Side chains at the interface of a minibinder and a Mop domain-containing protein

The target was a Mop domain-containing protein from Pseudomonadota, or possibly one domain of it: MSIQSINSRNQFRGKVREIIEGPVVSEVDVETPFGTVTSVITTRSVKELDLKPGVEVLAVVKATEVSIAKL

The starting design was a minibinder of 79 residues: SIRAMVAQGKRELDSFLLKLLNGDYESAEGFEIPMPPNHSIVLDGIVDVAANAKSEAEKKAIIRNARAITYNKLDSFLQ

The site lay mainly on the target's strands. The binder's second strand paired with one of them through backbone hydrogen bonds to target Thr36, Thr38 and Val40. Its second helix met target Ile41 and Thr42, while its third covered target Ile20, Val24 and Val25 and supplied Lys73 for salt bridges to target Glu27 and Asp29.

All structures and binding effects here came from computation, not experiment. Each variant was built on, and compared with, the best design so far, called the baseline. Mutations were always in the binder.

1. The first variant had aspartate in place of Val42 and leucine in place of Ala66. Val42 had made backbone hydrogen bonds to target Thr38 and Val40 and touched target Val61, while Ala66 had rested on target Val25. Predicted affinity fell sharply, and the binder could not be placed reliably. A buried charge or a crowded helix could each have been responsible.

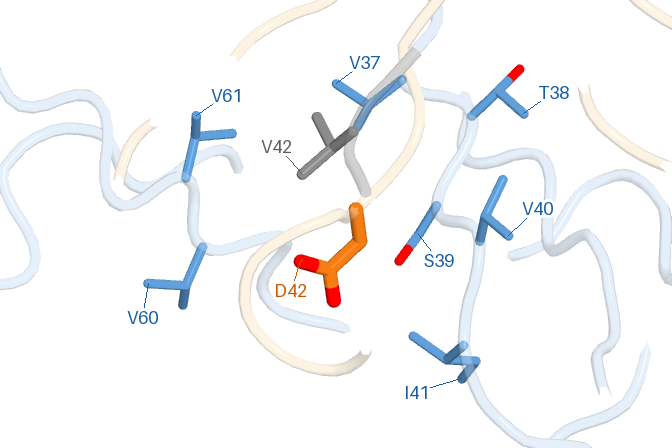
Aspartate (orange) in place of binder Val42 (gray), overlaid on the baseline pose, with target residues including Thr38, Val40 and Val61 in blue. In every panel, a dashed line is a polar contact in that particular model; some don't hold up in repeat predictions, and the text doesn't count them.

2. Next came histidine in place of Ile41 and tryptophan in place of Asp44, both on the pairing strand. Binder Ile41 had lain against target Thr38, and Asp44 had grazed target Lys62. The pair was predicted to weaken binding greatly. No dependable structure emerged, and the two effects could not be separated.

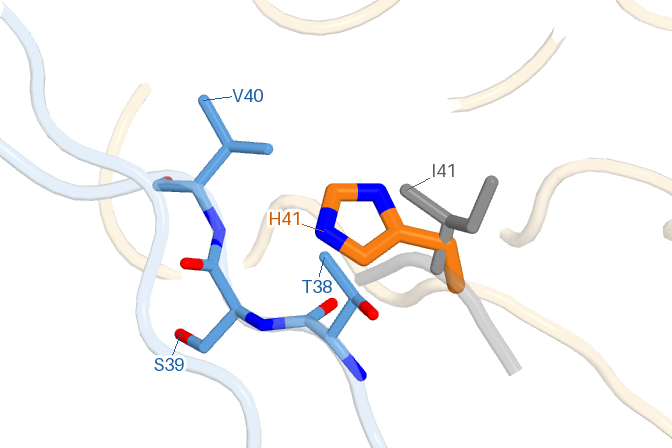
Histidine in place of binder Ile41, overlaid on the baseline pose beside target Thr38, Ser39 and Val40.

3. The third helix received threonine in place of Asn65 and valine in place of Ala66. Both old residues had touched target Val25, and Asn65 also target Val24. Predicted affinity fell, leaving the pose uncertain. Both new side chains branch close to the backbone, which may have suited this helix poorly.

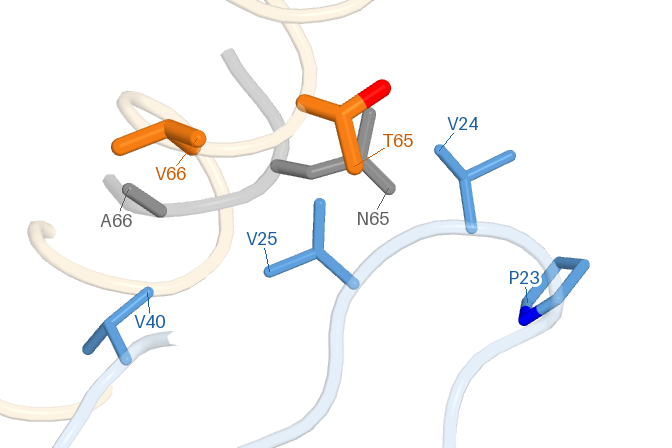
Threonine in place of binder Asn65 and valine in place of Ala66, near target Pro23, Val24 and Val25.

4. This variant combined valine in place of Ile46, a second-helix residue touching target Ile41, with leucine in place of Ala66, over target Val25. There was a large fall in predicted affinity, and no trustworthy pose. One mutation may have left a gap, or the other caused crowding.

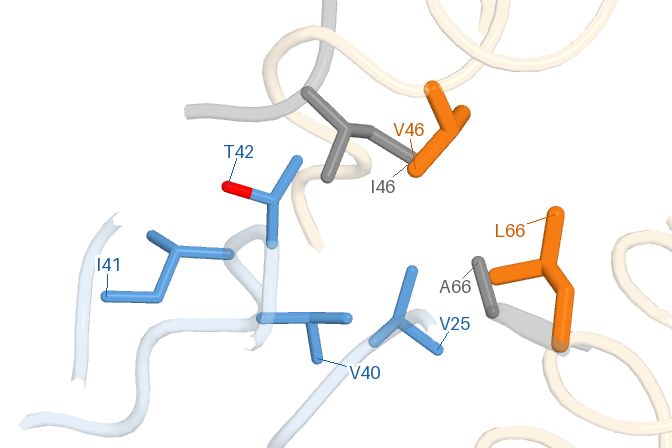
Valine in place of binder Ile46 and leucine in place of Ala66, with target Val25, Val40 and Ile41.

5. Phenylalanine in place of Ala66 changed only that small neighbor of target Val25. It was predicted to weaken binding severely. The new contacts could not be established, but an aromatic ring probably needed more room than the helix had against the target.

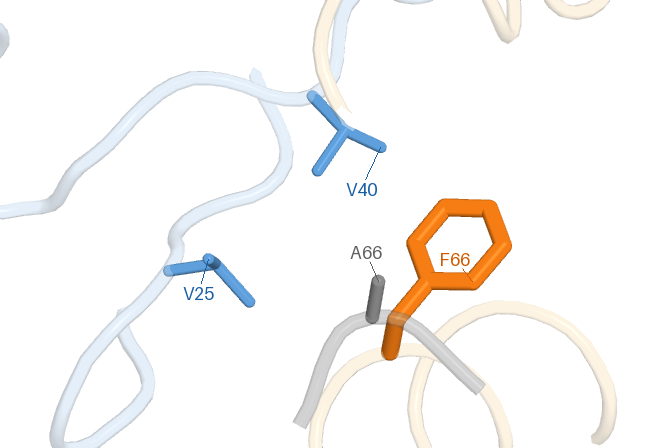
Phenylalanine in place of binder Ala66, beside target Val25 and Val40.

6. On the pairing strand, tyrosine went in place of His39, which had leaned on target Thr36 and hydrogen-bonded to target Thr38. Predicted affinity fell steeply, and the complex was poorly defined. Tyrosine carries its polar group farther out, so it may have been unable to reproduce that bond.

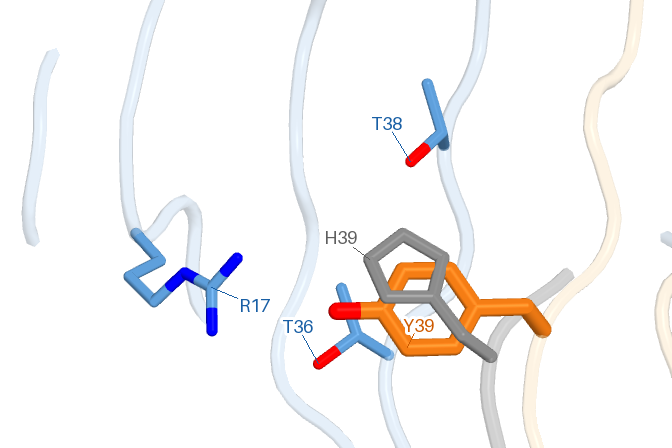
Tyrosine in place of binder His39, with target Arg17, Thr36 and Thr38.

7. A loop took tyrosine in place of Gly30, which had only brushed target Lys62. The mutation was predicted to weaken binding greatly and gave no reliable arrangement. So faint a contact explained little, though the loop may have needed glycine's flexibility or small size.

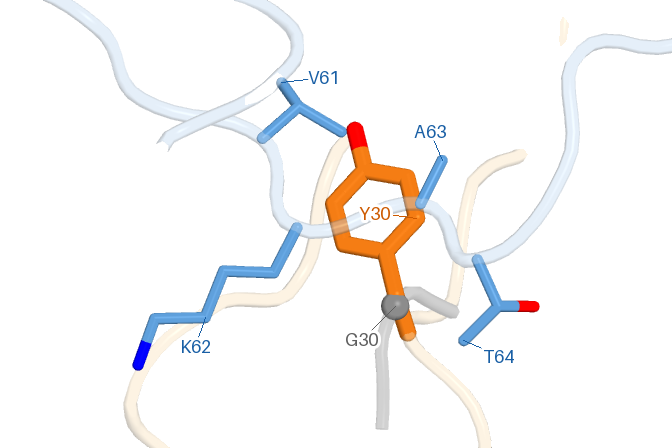
Tyrosine in place of binder Gly30, overlaid on the baseline pose near target Val61, Lys62 and Ala63.

8. Isoleucine in place of Thr70 altered a third-helix residue in marginal contact with target Val40. Predicted affinity fell a long way, and the binder's position became uncertain. The contacts offered no clear cause; perhaps the larger side chain did not fit.

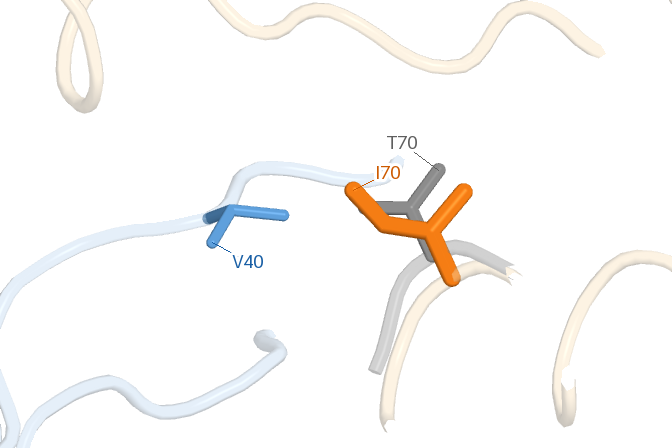
Isoleucine in place of binder Thr70, next to target Val40.

9. The pairing strand received phenylalanine in place of Leu43, which had rested against target Val40. Predicted affinity rose sharply, and this variant became the baseline. The ring kept that contact, binder Val42 gained contacts with target Val37 and Ser39, and binder Glu32 hydrogen-bonded to the backbone of target Lys62. The broader hydrophobic side chain probably helped seat the whole strand.

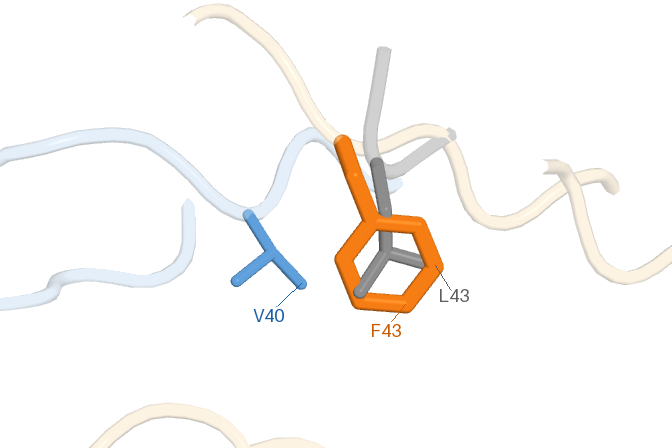
Phenylalanine in place of binder Leu43, next to target Val40.

10. Methionine in place of Pro36 came with isoleucine in place of Ser40. The loop proline had made no lasting target contact, and the serine's backbone had bonded to target Thr36 and Thr38. Together they were predicted to strengthen binding, and both were carried forward. Binder Ile40 kept those bonds and added contact with target Val37. Binder Ile62 replaced Asn65 against target Val24, binder Glu32 lost its new hydrogen bond, and binder Ile69 left target Ile20. Hydrophobic packing along the strand was a plausible cause, although methionine may have contributed.

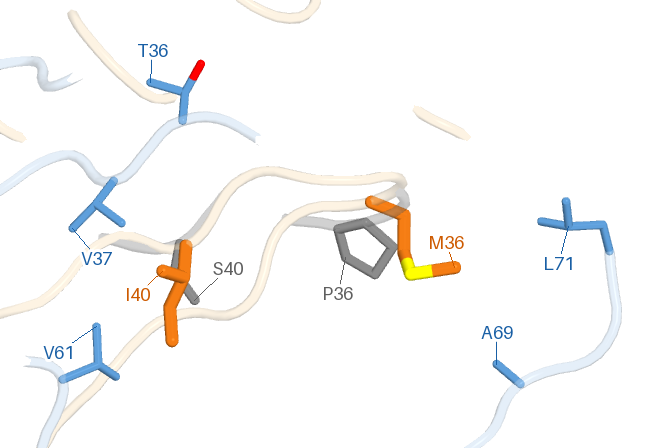
Isoleucine in place of binder Ser40 and methionine in place of Pro36, with target Thr36, Val37, Val61, Ala69 and Leu71.

11. Valine in place of Ala66, facing target Val25, was now tried alone. Predicted affinity fell. The valine still touched target Val25, and binder Ile69 picked up a contact with target Glu27, so no lost contact accounted for the result. As with phenylalanine, the likely lesson was that this position preferred a small residue.

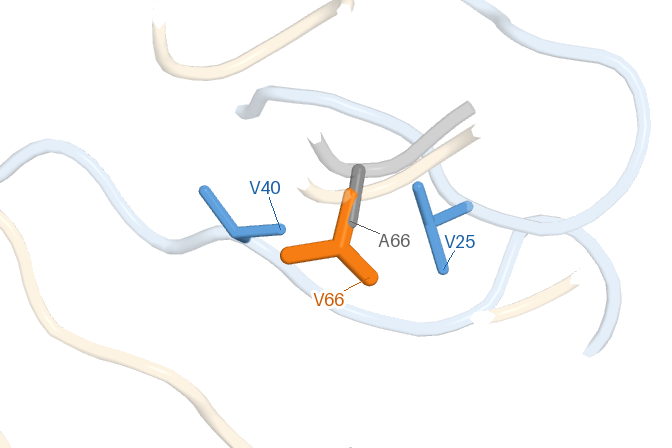
Valine in place of binder Ala66, beside target Val25 and Val40.

12. Alanine in place of Ile40 shortened the residue that had touched target Val37 and made backbone bonds to target Thr36 and Thr38. This was predicted to weaken binding greatly, and no dependable pose remained. The result supported a role for isoleucine's packing, though only as a partial explanation, since earlier designs had docked with a small serine there.

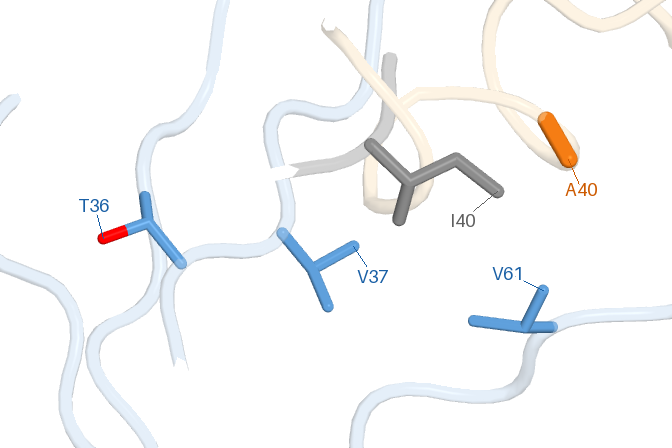
Alanine in place of binder Ile40, overlaid on the baseline pose near target Thr36, Val37 and Val61.

13. This variant had glutamate in place of Met5 and alanine in place of Val49. Met5, in the first helix, had no persistent target contact, whereas Val49, in the second, had touched target Val24 and Thr42. Predicted affinity rose, and both mutations joined the baseline. Ala49 only skimmed target Thr42, and binder Asn65 took over from Ile62 against target Val24. The smaller residue may have let the helices settle, or glutamate may have acted through the binder's fold or charge.

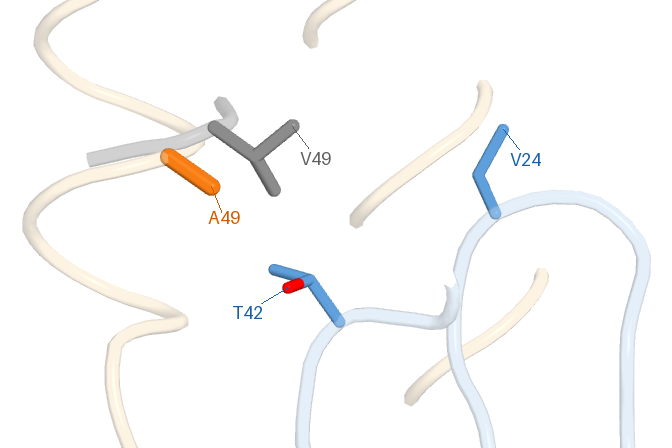
Alanine in place of binder Val49, with target Val24 and Thr42.

14. Glutamine in place of Glu32 was paired with tyrosine in place of Asp44. Glu32, in a loop, had lain against the like-charged target Glu65. Asp44 by now had a backbone bond to target Val40 and touched target Ile41. Predicted affinity fell heavily, with no credible model of the complex. Removing a repulsion would normally help, which cast suspicion on the bulky tyrosine, but neither mutation was tested alone.

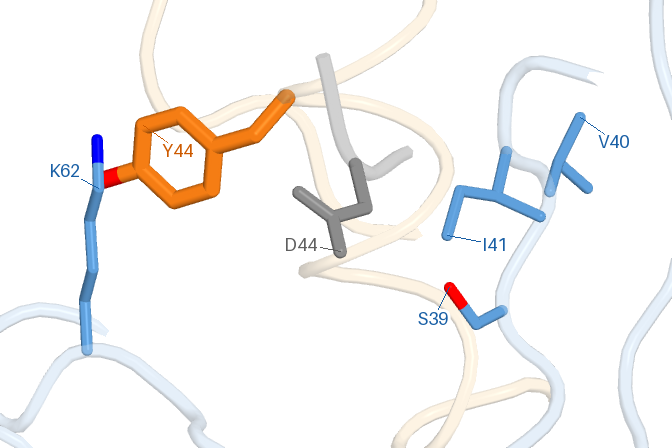
Tyrosine in place of binder Asp44, overlaid on the baseline pose near target Val40, Ile41 and Lys62.

15. Glutamate went in place of Asn65, which had touched target Pro23, Val24 and Val25 and hydrogen-bonded to the backbone of both valines. Predicted affinity was essentially unchanged, so the baseline kept asparagine. Glutamate made the same contacts, although binder Ala66 lost touch with target Val25. Either side chain could apparently accept hydrogen bonds from that stretch of backbone.

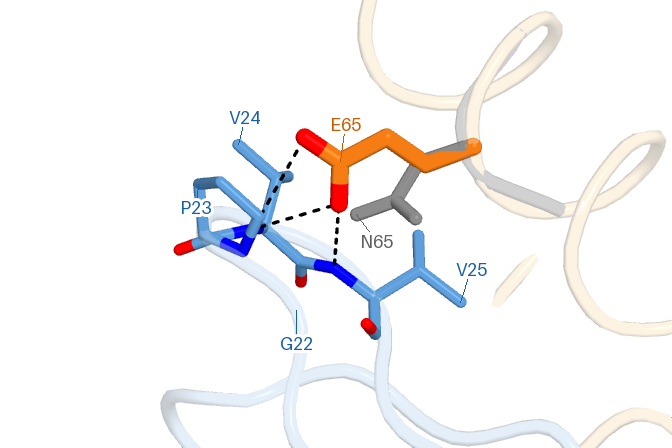
Glutamate in place of binder Asn65, beside target Pro23, Val24 and Val25.

16. Glutamine in place of Val42 accompanied aspartate in place of Ile69. Val42 had paired with target Thr38 and Val40 and touched target Ser39, while Ile69 had spanned target Ile20, Val25, Ser26 and Glu27. The combination was predicted to weaken binding drastically, and the pose was unresolved. Both mutations made hydrophobic positions polar, and the aspartate may also have been repelled by target Glu27.

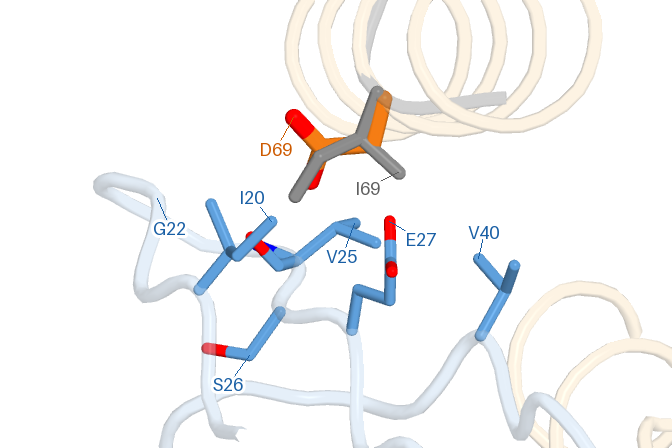
Aspartate in place of binder Ile69, overlaid on the baseline pose near target Ile20, Val25 and Glu27.

The best design overall was variant 13, with a confidently modelled interface and a predicted affinity far above the start. It carried glutamate in place of Met5, methionine in place of Pro36, isoleucine in place of Ser40, phenylalanine in place of Leu43 and alanine in place of Val49.

Its sequence was: SIRAEVAQGKRELDSFLLKLLNGDYESAEGFEIPMMPNHIIVFDGIVDAAANAKSEAEKKAIIRNARAITYNKLDSFLQ

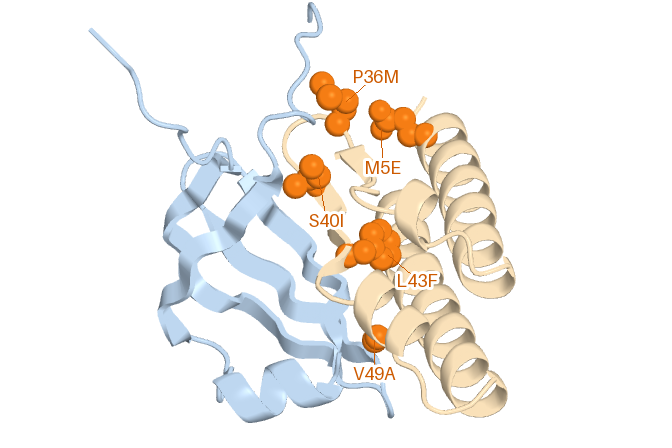
The final complex, with the target pale blue, the binder pale orange and side chains that differ from the start as orange spheres.

Against this target, the predictions favored a binder strand paired with the backbone of target Thr36, Thr38 and Val40 and carrying well-fitted hydrophobic side chains. The clearest were the binder's Phe43, on target Val40, and its Ile40, on target Val37. Binder Ile41 and Val42 lay between them, and histidine at binder position 39 supplied a hydrogen bond to target Thr38.

On the binder's third helix, they favored a small alanine at 66 against target Val25 and accepted either asparagine or glutamate at 65 as a partner for the target backbone. Binder Ile69 covered the hydrophobic patch and Lys73 paired with target Glu27 and Asp29, though the former was never changed alone and the latter was never varied.

The single changes to avoid in the binder, by these predictions, were larger residues at 66, tyrosine at 30 or 39, isoleucine at 70 and alanine at 40. Aromatic residues at 44 and polar ones at 41, 42 or 69 also fared badly, but that evidence came only from paired mutations.